A site that mixes greasy helical side chains with charged residues and exposed loop backbone poses an awkward chemical problem: a binder has to cover the nonpolar surface without stranding the polar groups beside it. The target here, a transcriptional regulator from an unclassified Microbacterium (possibly one domain of it), presented such a site to an antibody Fv. Every structure and outcome below was computed, and none was measured.

Target sequence: MSRAESTDPVARLNDTFAPSVAFGLMAVLNDGADLEVETLRRIFPGDADGLRDAIRRLEAQRFVVVDRRLLRATGGDWVRTTPKGRAAFAAHLAALREIAWADEG

Starting Fv: VH: QVQLVQSGAEVKKPGASVKLSCKASGYTFTDHYMNWVRQAPGQGLEWIGRINPKKGKTSYAQKFQGRATLTADESTSTAYMELSSLRSEDTAVYFCARLKRPLEPGDKDYWGQGTLVTVSS VL: DIQMTQSPSSLSASVGDRVTITCRASQSVGYLANWYQQKPGKAPKLLIYAALFLQSGVPSRFSGSGSGTDFTLTISSLQPEDFATYYCQQYYRNKLTFGQGTKVEIK

Here is the predicted structure of the unmutated complex.
């Protein structure tokens, strides 16, 4: 069966973005901006474990880069997306839009 | 400026039909779904269905399948909702809405002013 | 059709309180859920889209969380203008469903 013949956009969703914090991280960083982890903690309050897990999950796929400084003034680490991560997220968003905008009738 | 202007209030008897209109302006009518949502007095929001005006494709909530008919007239940029076999439970304010495109940060909802349909014997 | 069940159906709170409203979908909708505010006599106003994102022009005291089947709307510090009814709404596939609503009353 050819991948090009799948008509169900659910099959094109990337499981890496299934956790809501992982999805939200990519959305916040989408233009290649880098943000301190402390700033991300403010954007995603009350879920420090979820944020840590999402960053690790995205880094493991090389969708983000974490810049870990030896000397830190505030927050410490910085996070930015990679070209690979942005392409994967764009494909994921396209599939979500097809699901939500679908003309399945 | 995007604007949705709906037809005036209707009073109907049970068993009748009603056809409501929603005139769109300020955007390319065929580029966006038109949704219909109703709200009975003191009750919550109920989605009726939506239409793609470009192709005429529709989707309906199961509750309204077979009773509601959505149409669109591209030449007048007007969407229509017809509801048949009216009952008193169909008394509600009926809205048309151009809902925000999914995951489009620069887009927003546009709602018509609502049309009251009263069904009484 | 996917059912959306809100809790609580109503609540009373004071200005400054943190308010949390929950919504459960009968099956996974991923991130494809919105939150709406409706004041009496007005059309609904979009607050949160894609479960997490604040719509432009909405005060930052509003936030959304969740994915899949469980969604939460939070008002961090309730204001007098937040008296309203709140609805979750899913848009997975070609059909939409609203929750039954949560009425927030100011004490």
């Amino acid at each position: 069966m050819s991948r090009a013949e799948s008509t169900d956009p659910v099959a094109r969703l990337n499981d890496t973005f299934a956790p809501s914090v992982a999805f939200g991280l990519m959305a916040v960083l989408n233009d290649g901006a880098d943000l301190e982890v402390e700033t991300l903690r403010r954007i995603f309050p009350g879920d420090a474990d979820g944020l840590r897990d999402a960053i690790r999950r995205l880094e493991a796929q090389r969708f983000v880069v974490v810049d870990r400084r030896l000397l830190r003034a505030t927050g410490g680490d910085w996070v930015r997306t990679t070209p690979k991560g942005r392409a994967a997220f764009a494909a994921h968003l396209a599939a979500l839009r097809e699901i939500a905008w679908a003309d399945e009738g | 400026q995007v604007q949705l202007v709906q037809s005036g209030a209707e009073v109907k008897k049970p068993g009748a039909s009603v056809k409501l209109s929603c005139k769109a302006s300020g955007y390319t009518f065929t580029d966006h779904y038109m949704n219909w949502v109703r709200q009975a007095p003191g009750q919550g929001l109920e989605w009726i269905g939506r239409i793609n005006p470009k192709k005429g494709k529709t989707s309906y909530a199961q509750k309204f399948q077979g009773r509601a008919t959505l149409t669109a007239d591209e030449s007048t940029s007007t969407a229509y909702m017809e509801l048949s076999s009216l009952r008193s439970e169909d008394t509600a304010v009926y809205f048309c809405a151009r809902l925000k495109r999914p995951l489009e940060p620069g887009d927003k909802d546009y709602w018509g002013q609502g049309t009251l349909v009263t069904v009484s014997s | 059709d996917i059912q959306m069940t809100q809790s609580p159906s109503s609540l009373s709170a004071s200005v400054g309180d943190r308010v949390t409203i929950t919504c459960r979908a009968s099956q996974s909708v991923g991130y494809l859920a919105n939150w709406y505010q409706q004041k009496p006599g007005k059309a609904p106003k979009l607050l949160i889209y894609a479960a997490l994102f604040l719509q432009s022009g909405v005060p930052s005291r509003f936030s959304g969380s969740g994915s899949g089947t469980d969604f939460t709307l939070t008002i961090s510090s309730l204001q007098p203008e937040d008296f309203a009814t709140y609805y979750c709404q899913q848009y997975y596939r070609n059909k939409l469903t609203f929750g039954q609503g949560t009425k927030v009353e100011i004490k």

Residues are numbered sequentially along each chain, without an antibody numbering scheme. Binder residues carry a VH or VL label, and unlabelled residues belong to the target.

The first design made the substitution VL Y31F in CDR-L1. The tyrosine had lain against Ser20 and Phe23 and hydrogen-bonded to the target backbone from Phe17 to Ser20. The change was predicted to impair binding, so the starting Fv remained the working design. The variant could not be placed on the target with confidence. Phenylalanine lacks only the hydroxyl, which suggests that a polar group helped seat this loop.

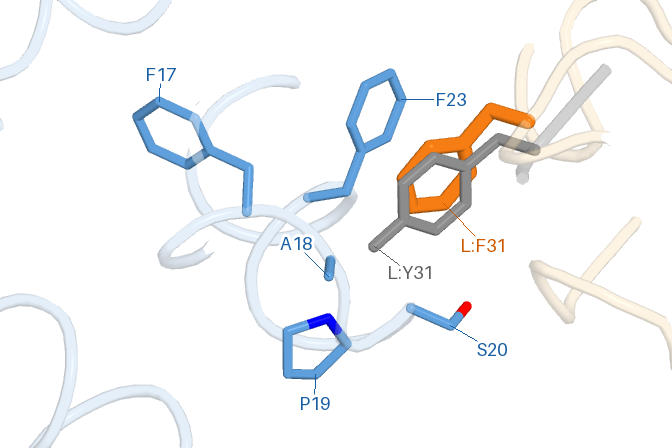
VL Y31F beside target Phe17 to Ser20 and Phe23, with the old side chain in gray, the new one in orange and target residues in blue. Throughout, dashed lines are the polar contacts of just the one model drawn; the text goes by what most predictions agree on, which may be fewer bonds.

The next design combined VH R50Q in CDR-H2 with VH R101F in CDR-H3. VH Arg50 had hydrogen-bonded to the Ala102 backbone, and VH Arg101 had rested against Trp101. Predicted affinity fell, and the pair was dropped. No reliable binding mode emerged. Removing positive charges near the target's acidic tail may have been costly, but neither substitution was tested alone.

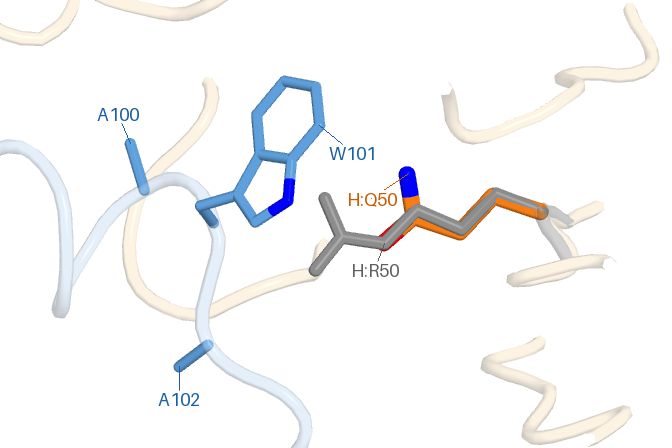
VH R50Q, laid onto the earlier design's pose, near target Ala100, Trp101 and Ala102.

VL Y31H returned to the tyrosine that contacted Phe17 to Ser20 and Phe23. Predicted affinity rose sharply, and this became the working design. Histidine sat against Ala18 and Phe23 without the tyrosine's hydrogen bonds, while the framework joined the interface: the VL Gly66 backbone bonded to Ser20, and VL Ser67 touched Ser20 and bonded to the Ala18 backbone. VH Leu103 lost its backbone bond to Arg97. A ring that was smaller yet still polar may have let VL settle closer, a combination phenylalanine did not offer.

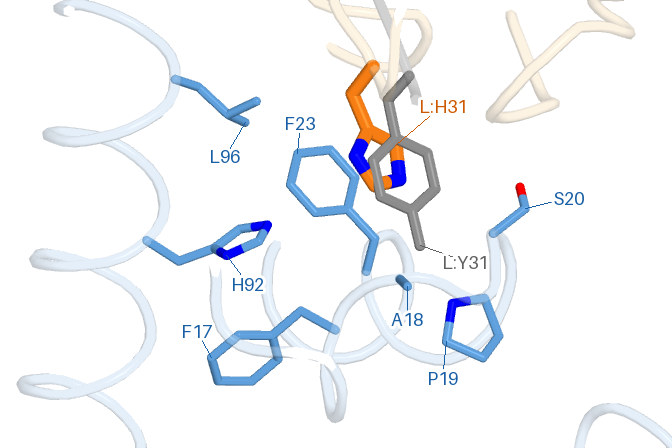
VL Y31H among target Phe17 to Ser20, Phe23, His92 and Leu96.

VH Y33F in CDR-H1 was then paired with VL G30W in CDR-L1. In the working design the tyrosine touched Trp101, and the glycine had no stable contact. The pair was predicted to be beneficial and was carried forward. The phenylalanine met Trp101 and Asp103, while the tryptophan spread across Leu13, Asn14, Asp15, Ala18 and His92. A broad indole covering unused surface is an appealing explanation, although the credit cannot be divided between the substitutions.

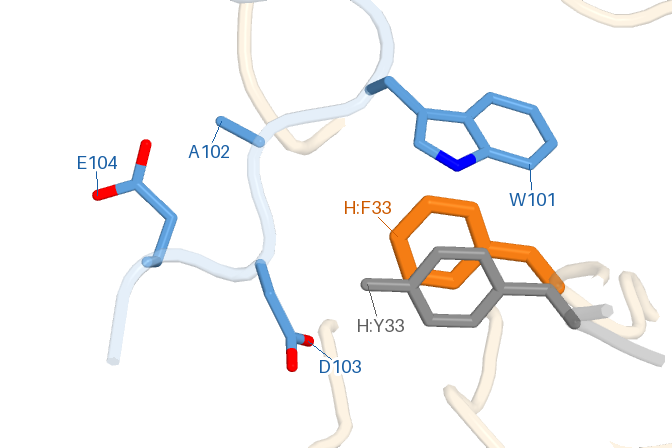
VH Y33F beside the target stretch from Trp101 to Glu104.

Another design introduced VH L103Y in CDR-H3 and VL L52V in CDR-L2. The VH leucine had contacted Leu96 and Arg97, and the VL leucine Phe23 and Gly24. The combination was expected to reduce affinity and was set aside. Tyrosine touched Leu93 and Leu96 but left Arg97, and valine kept only Phe23. A poorer fit against these helices may have outweighed the new contacts that VH Phe33 and VH Asn52 made with the target's tail.

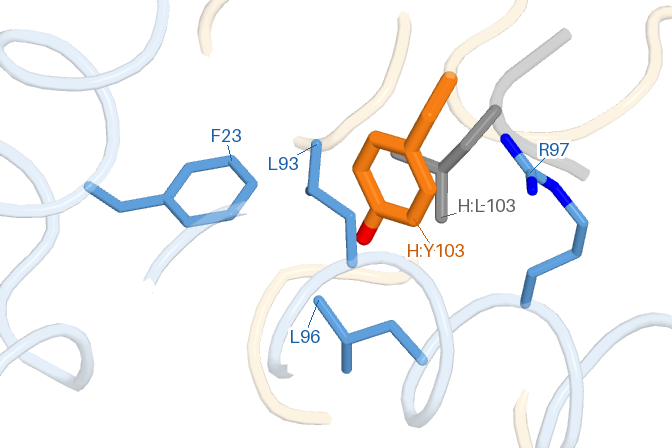
VH L103Y with target Phe23, Leu93, Leu96 and Arg97.

VH S59L in CDR-H2 came together with VL Y92F in CDR-L3. The serine had no consistent partner, and the tyrosine lay against Ile99. This design was predicted to improve binding, and both substitutions entered the working design. Leucine only grazed Glu104 and Gly105, whereas phenylalanine reached Val10 as well as Ile99. VH Arg50 traded a bond to the Ala100 backbone for a salt bridge with Asp103 and a bond to the Glu104 backbone, and VH Lys57 bonded to the Asp103 backbone. Either the nonpolar ring's match with its aliphatic neighbours or the rearranged polar network could account for the gain.

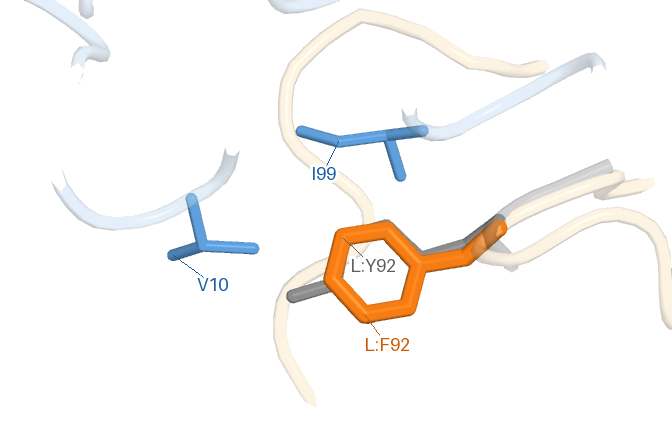
VL Y92F next to target Val10 and Ile99.

VL L32S changed a CDR-L1 leucine that nestled against Leu96, Ile99 and Ala100. It was predicted to be strongly deleterious and was not kept. Serine only brushed Leu96, and the VH contacts with the tail shifted, with VH Asn52 losing its bond to Asp103. A short polar side chain probably left this hydrophobic patch poorly covered and unsettled the wider fit.

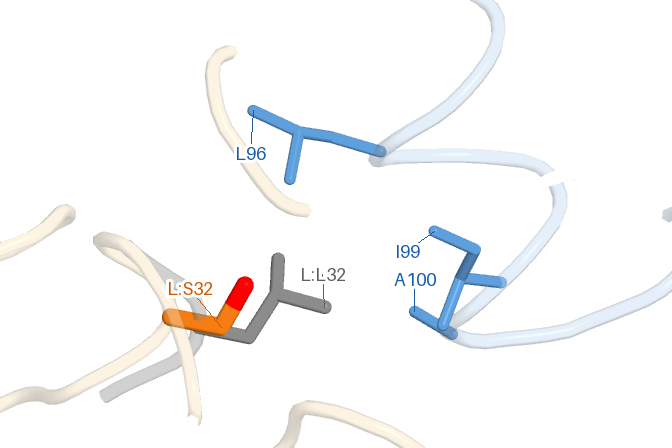
VL L32S facing target Leu96, Ile99 and Ala100.

VH L99F enlarged a CDR-H3 residue that had only glancing contact with Trp101. The substitution was predicted to be neutral, and the working design kept its leucine. Phenylalanine made the same marginal contact, so the extra bulk apparently found nothing more to cover.

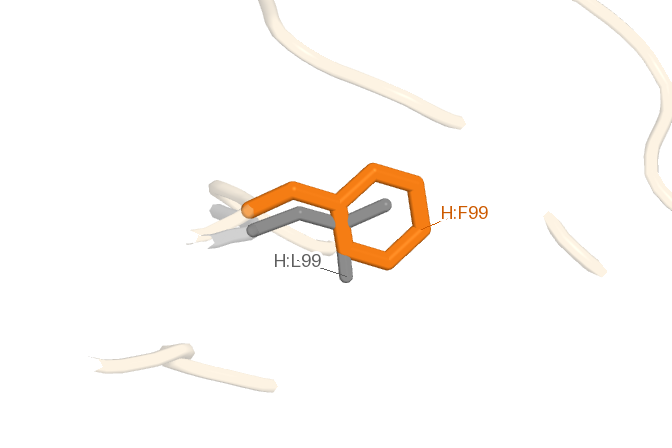
VH L99F, with no target residue near enough to be drawn.

VH H32Y in CDR-H1 was tried alongside VL L32S. The histidine had skimmed Trp101, while the leucine covered Leu96, Ile99 and Ala100. Predicted affinity fell steeply, and neither was retained. Tyrosine found no lasting contact, serine scarcely reached Leu96, and VH contacts with Arg97, Asp103 and Glu104 were lost. The serine had caused a large predicted loss alone, so this design said little about the tyrosine.

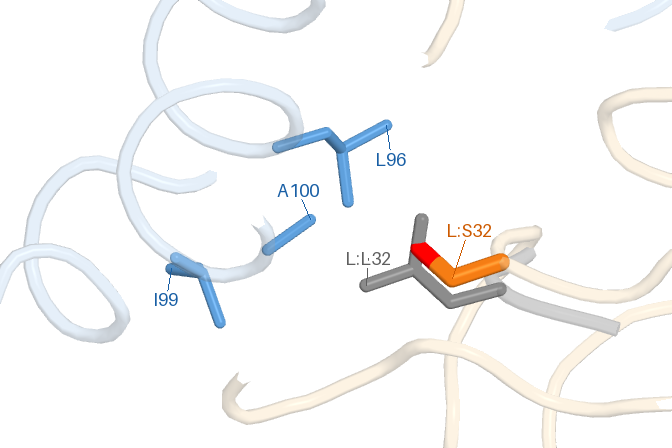
VL L32S, from the design that also carried VH H32Y, with target Leu96, Ile99 and Ala100.

VH P102F replaced the CDR-H3 proline that sat on Ala100 and Trp101. It was expected to hurt, and the proline stayed. Phenylalanine contacted Leu96, Arg97 and Ala100 but not Trp101, while VH Leu103 lost Arg97 and VL Asn94 lost Ala100. The large ring may have crowded its neighbour, and the loop may also have missed proline's backbone rigidity.

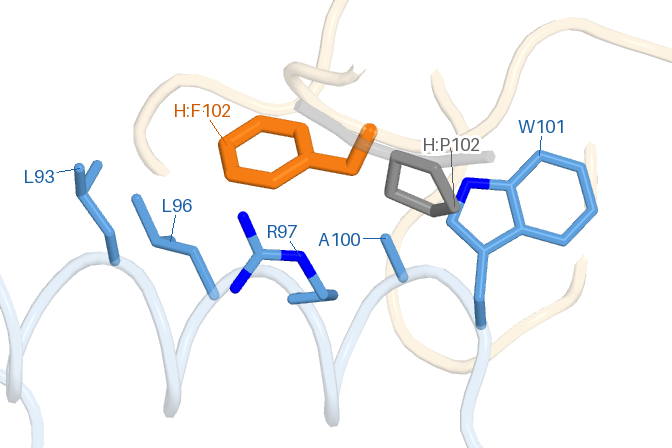
VH P102F against target Leu93, Leu96, Arg97, Ala100 and Trp101.

VH E104D shortened a CDR-H3 glutamate that had formed a salt bridge with Arg97 in the starting Fv but now hardly reached it. Predicted affinity was essentially unchanged, and glutamate was retained. Aspartate made no persistent contact, suggesting that this charge pair contributed little in the working design.

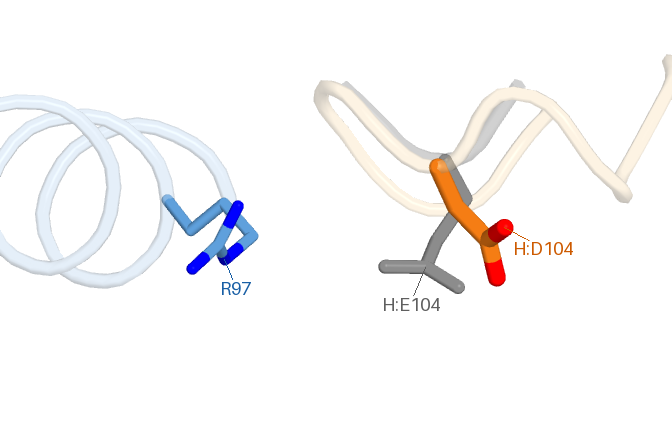
VH E104D near target Arg97.

VH F33Y restored the original tyrosine, in company with VH R101P. The phenylalanine had touched Trp101 and Asp103, and the arginine Trp101. The pair was predicted to impair binding and was discarded. Tyrosine kept those contacts and added a hydrogen bond to the Trp101 backbone, and proline still touched Trp101. However, VH Arg50 lost its bond to Glu104, and VL Asn94 left Ala100. Proline might have altered the loop or removed a useful charge, but the local contacts do not explain the result.

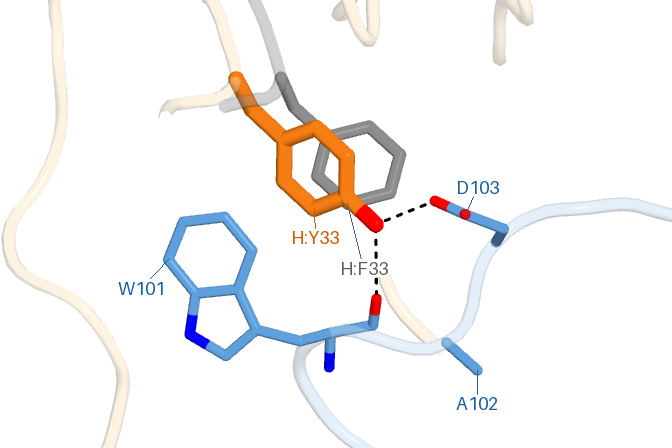
VH F33Y alongside target Trp101, Ala102 and Asp103.

VH D31Q and VH F33L were made together in CDR-H1. The aspartate had lightly touched Trp101, and the phenylalanine had lain over Trp101 and Asp103. This design was expected to reduce affinity and was not adopted. Glutamine had no stable partner, and leucine contacted Trp101 and Glu104. Hydrogen bonds from VH Arg50 to Ala102 and Glu104, and from VH Asn52 to Asp103, disappeared. The aromatic ring may have held the tail in place for CDR-H2, though its role was not isolated.

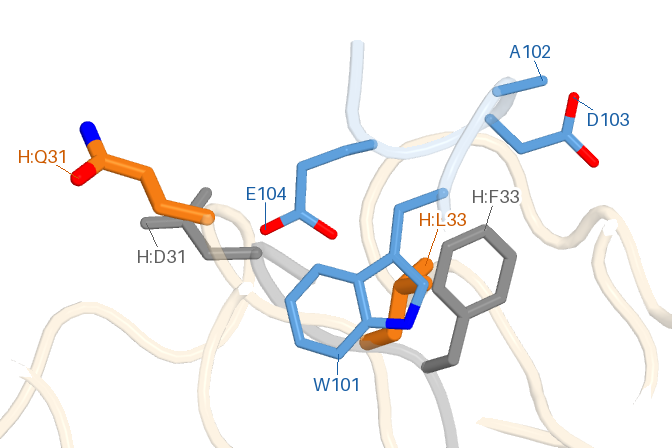
VH F33L and VH D31Q with the target stretch from Trp101 to Glu104.

VH E104L was combined with VL F53T in CDR-L2. The glutamate had been at the edge of Arg97's reach, and the phenylalanine had covered Phe23 and Ala27. The pair was predicted to be strongly deleterious, leaving the working design unchanged. Leucine settled against Arg97, but threonine lost steady contact with the target, and VH Arg50 and VH Lys57 lost polar links to the tail. Loss of the aromatic packing is a plausible cause, although removing the glutamate's charge may have contributed.

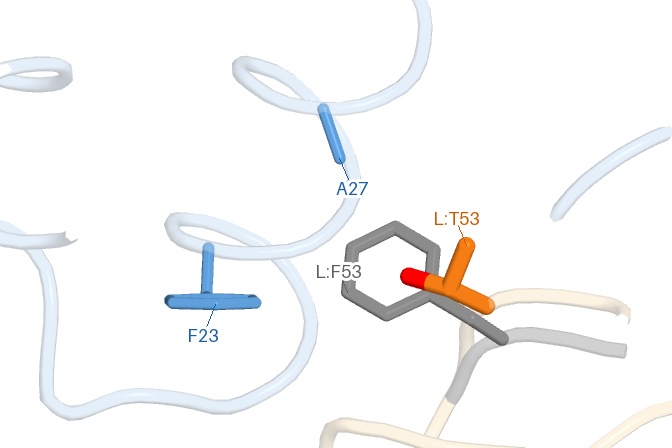
VL F53T opposite target Phe23 and Ala27.

VL L32S and VL L52V were also tested as a pair. The former leucine had covered Leu96, Ile99 and Ala100, and the latter Phe23. Predicted affinity fell markedly, and both leucines were kept. Serine had no regular contact, valine now met Ser20 and Phe44, and the salt bridge from VH Arg50 to Asp103 vanished along with nearby hydrogen bonds. The changed partners suggest that the Fv shifted once its hydrophobic support was trimmed.

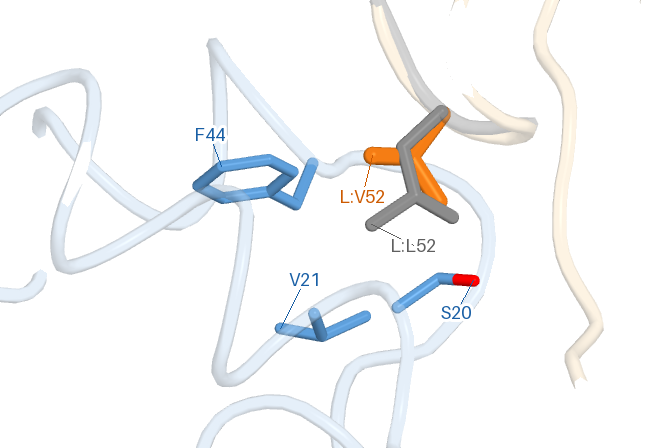
VL L52V, with the old binder laid onto the new pose, near target Ser20, Val21 and Phe44.

The best design overall carried VH Y33F and S59L with VL G30W, Y31H and Y92F. It was predicted to bind far better than the starting Fv, and its interface was modelled with confidence.

Final Fv: VH: QVQLVQSGAEVKKPGASVKLSCKASGYTFTDHFMNWVRQAPGQGLEWIGRINPKKGKTLYAQKFQGRATLTADESTSTAYMELSSLRSEDTAVYFCARLKRPLEPGDKDYWGQGTLVTVSS VL: DIQMTQSPSSLSASVGDRVTITCRASQSVWHLANWYQQKPGKAPKLLIYAALFLQSGVPSRFSGSGSGTDFTLTISSLQPEDFATYYCQQYFRNKLTFGQGTKVEIK

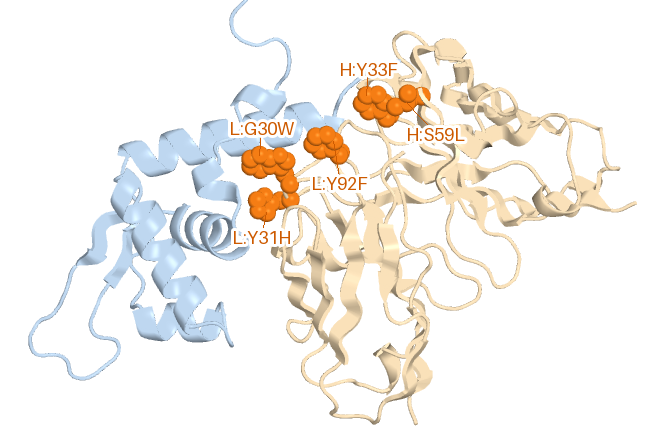
The whole final complex, with the target in pale blue, the binder in pale orange and side chains that differ from the start as orange spheres.

Against this target, the predictions favored substantial nonpolar side chains over the helices. The clearest case was VL Leu32 on Leu96, Ile99 and Ala100, supported by VH Pro102 on Ala100 and Trp101. Paired substitutions pointed, less directly, to VL Leu52 and VL Phe53 around Phe23, VH Leu103 on Leu96 and Arg97, VL Phe92 on Val10 and Ile99, and a broad ring at VL 30 over Leu13 to Asp15.

Near exposed backbone they favored polar partners. A compact histidine was preferred at VL 31, where it bonded to the Ala18 backbone in the final model, with the VL framework engaging Ser20. At the acidic tail, the favored arrangement placed VH Arg50, VH Asn52 and VH Lys57 around Asp103, next to an aromatic ring at VH 33. VL Arg93 and VL Asn94 added polar contacts with Asp8 and the Ala102 backbone, respectively, but were never varied.

The predictions argued against serine at VL 32 and phenylalanine at VL 31 or VH 102 and, more tentatively, against shrinking the CDR-L2 side chains or replacing VH Arg50 and VH Arg101. Conservative substitutions at the fringe, at VH 99 and VH 104, offered no predicted gain.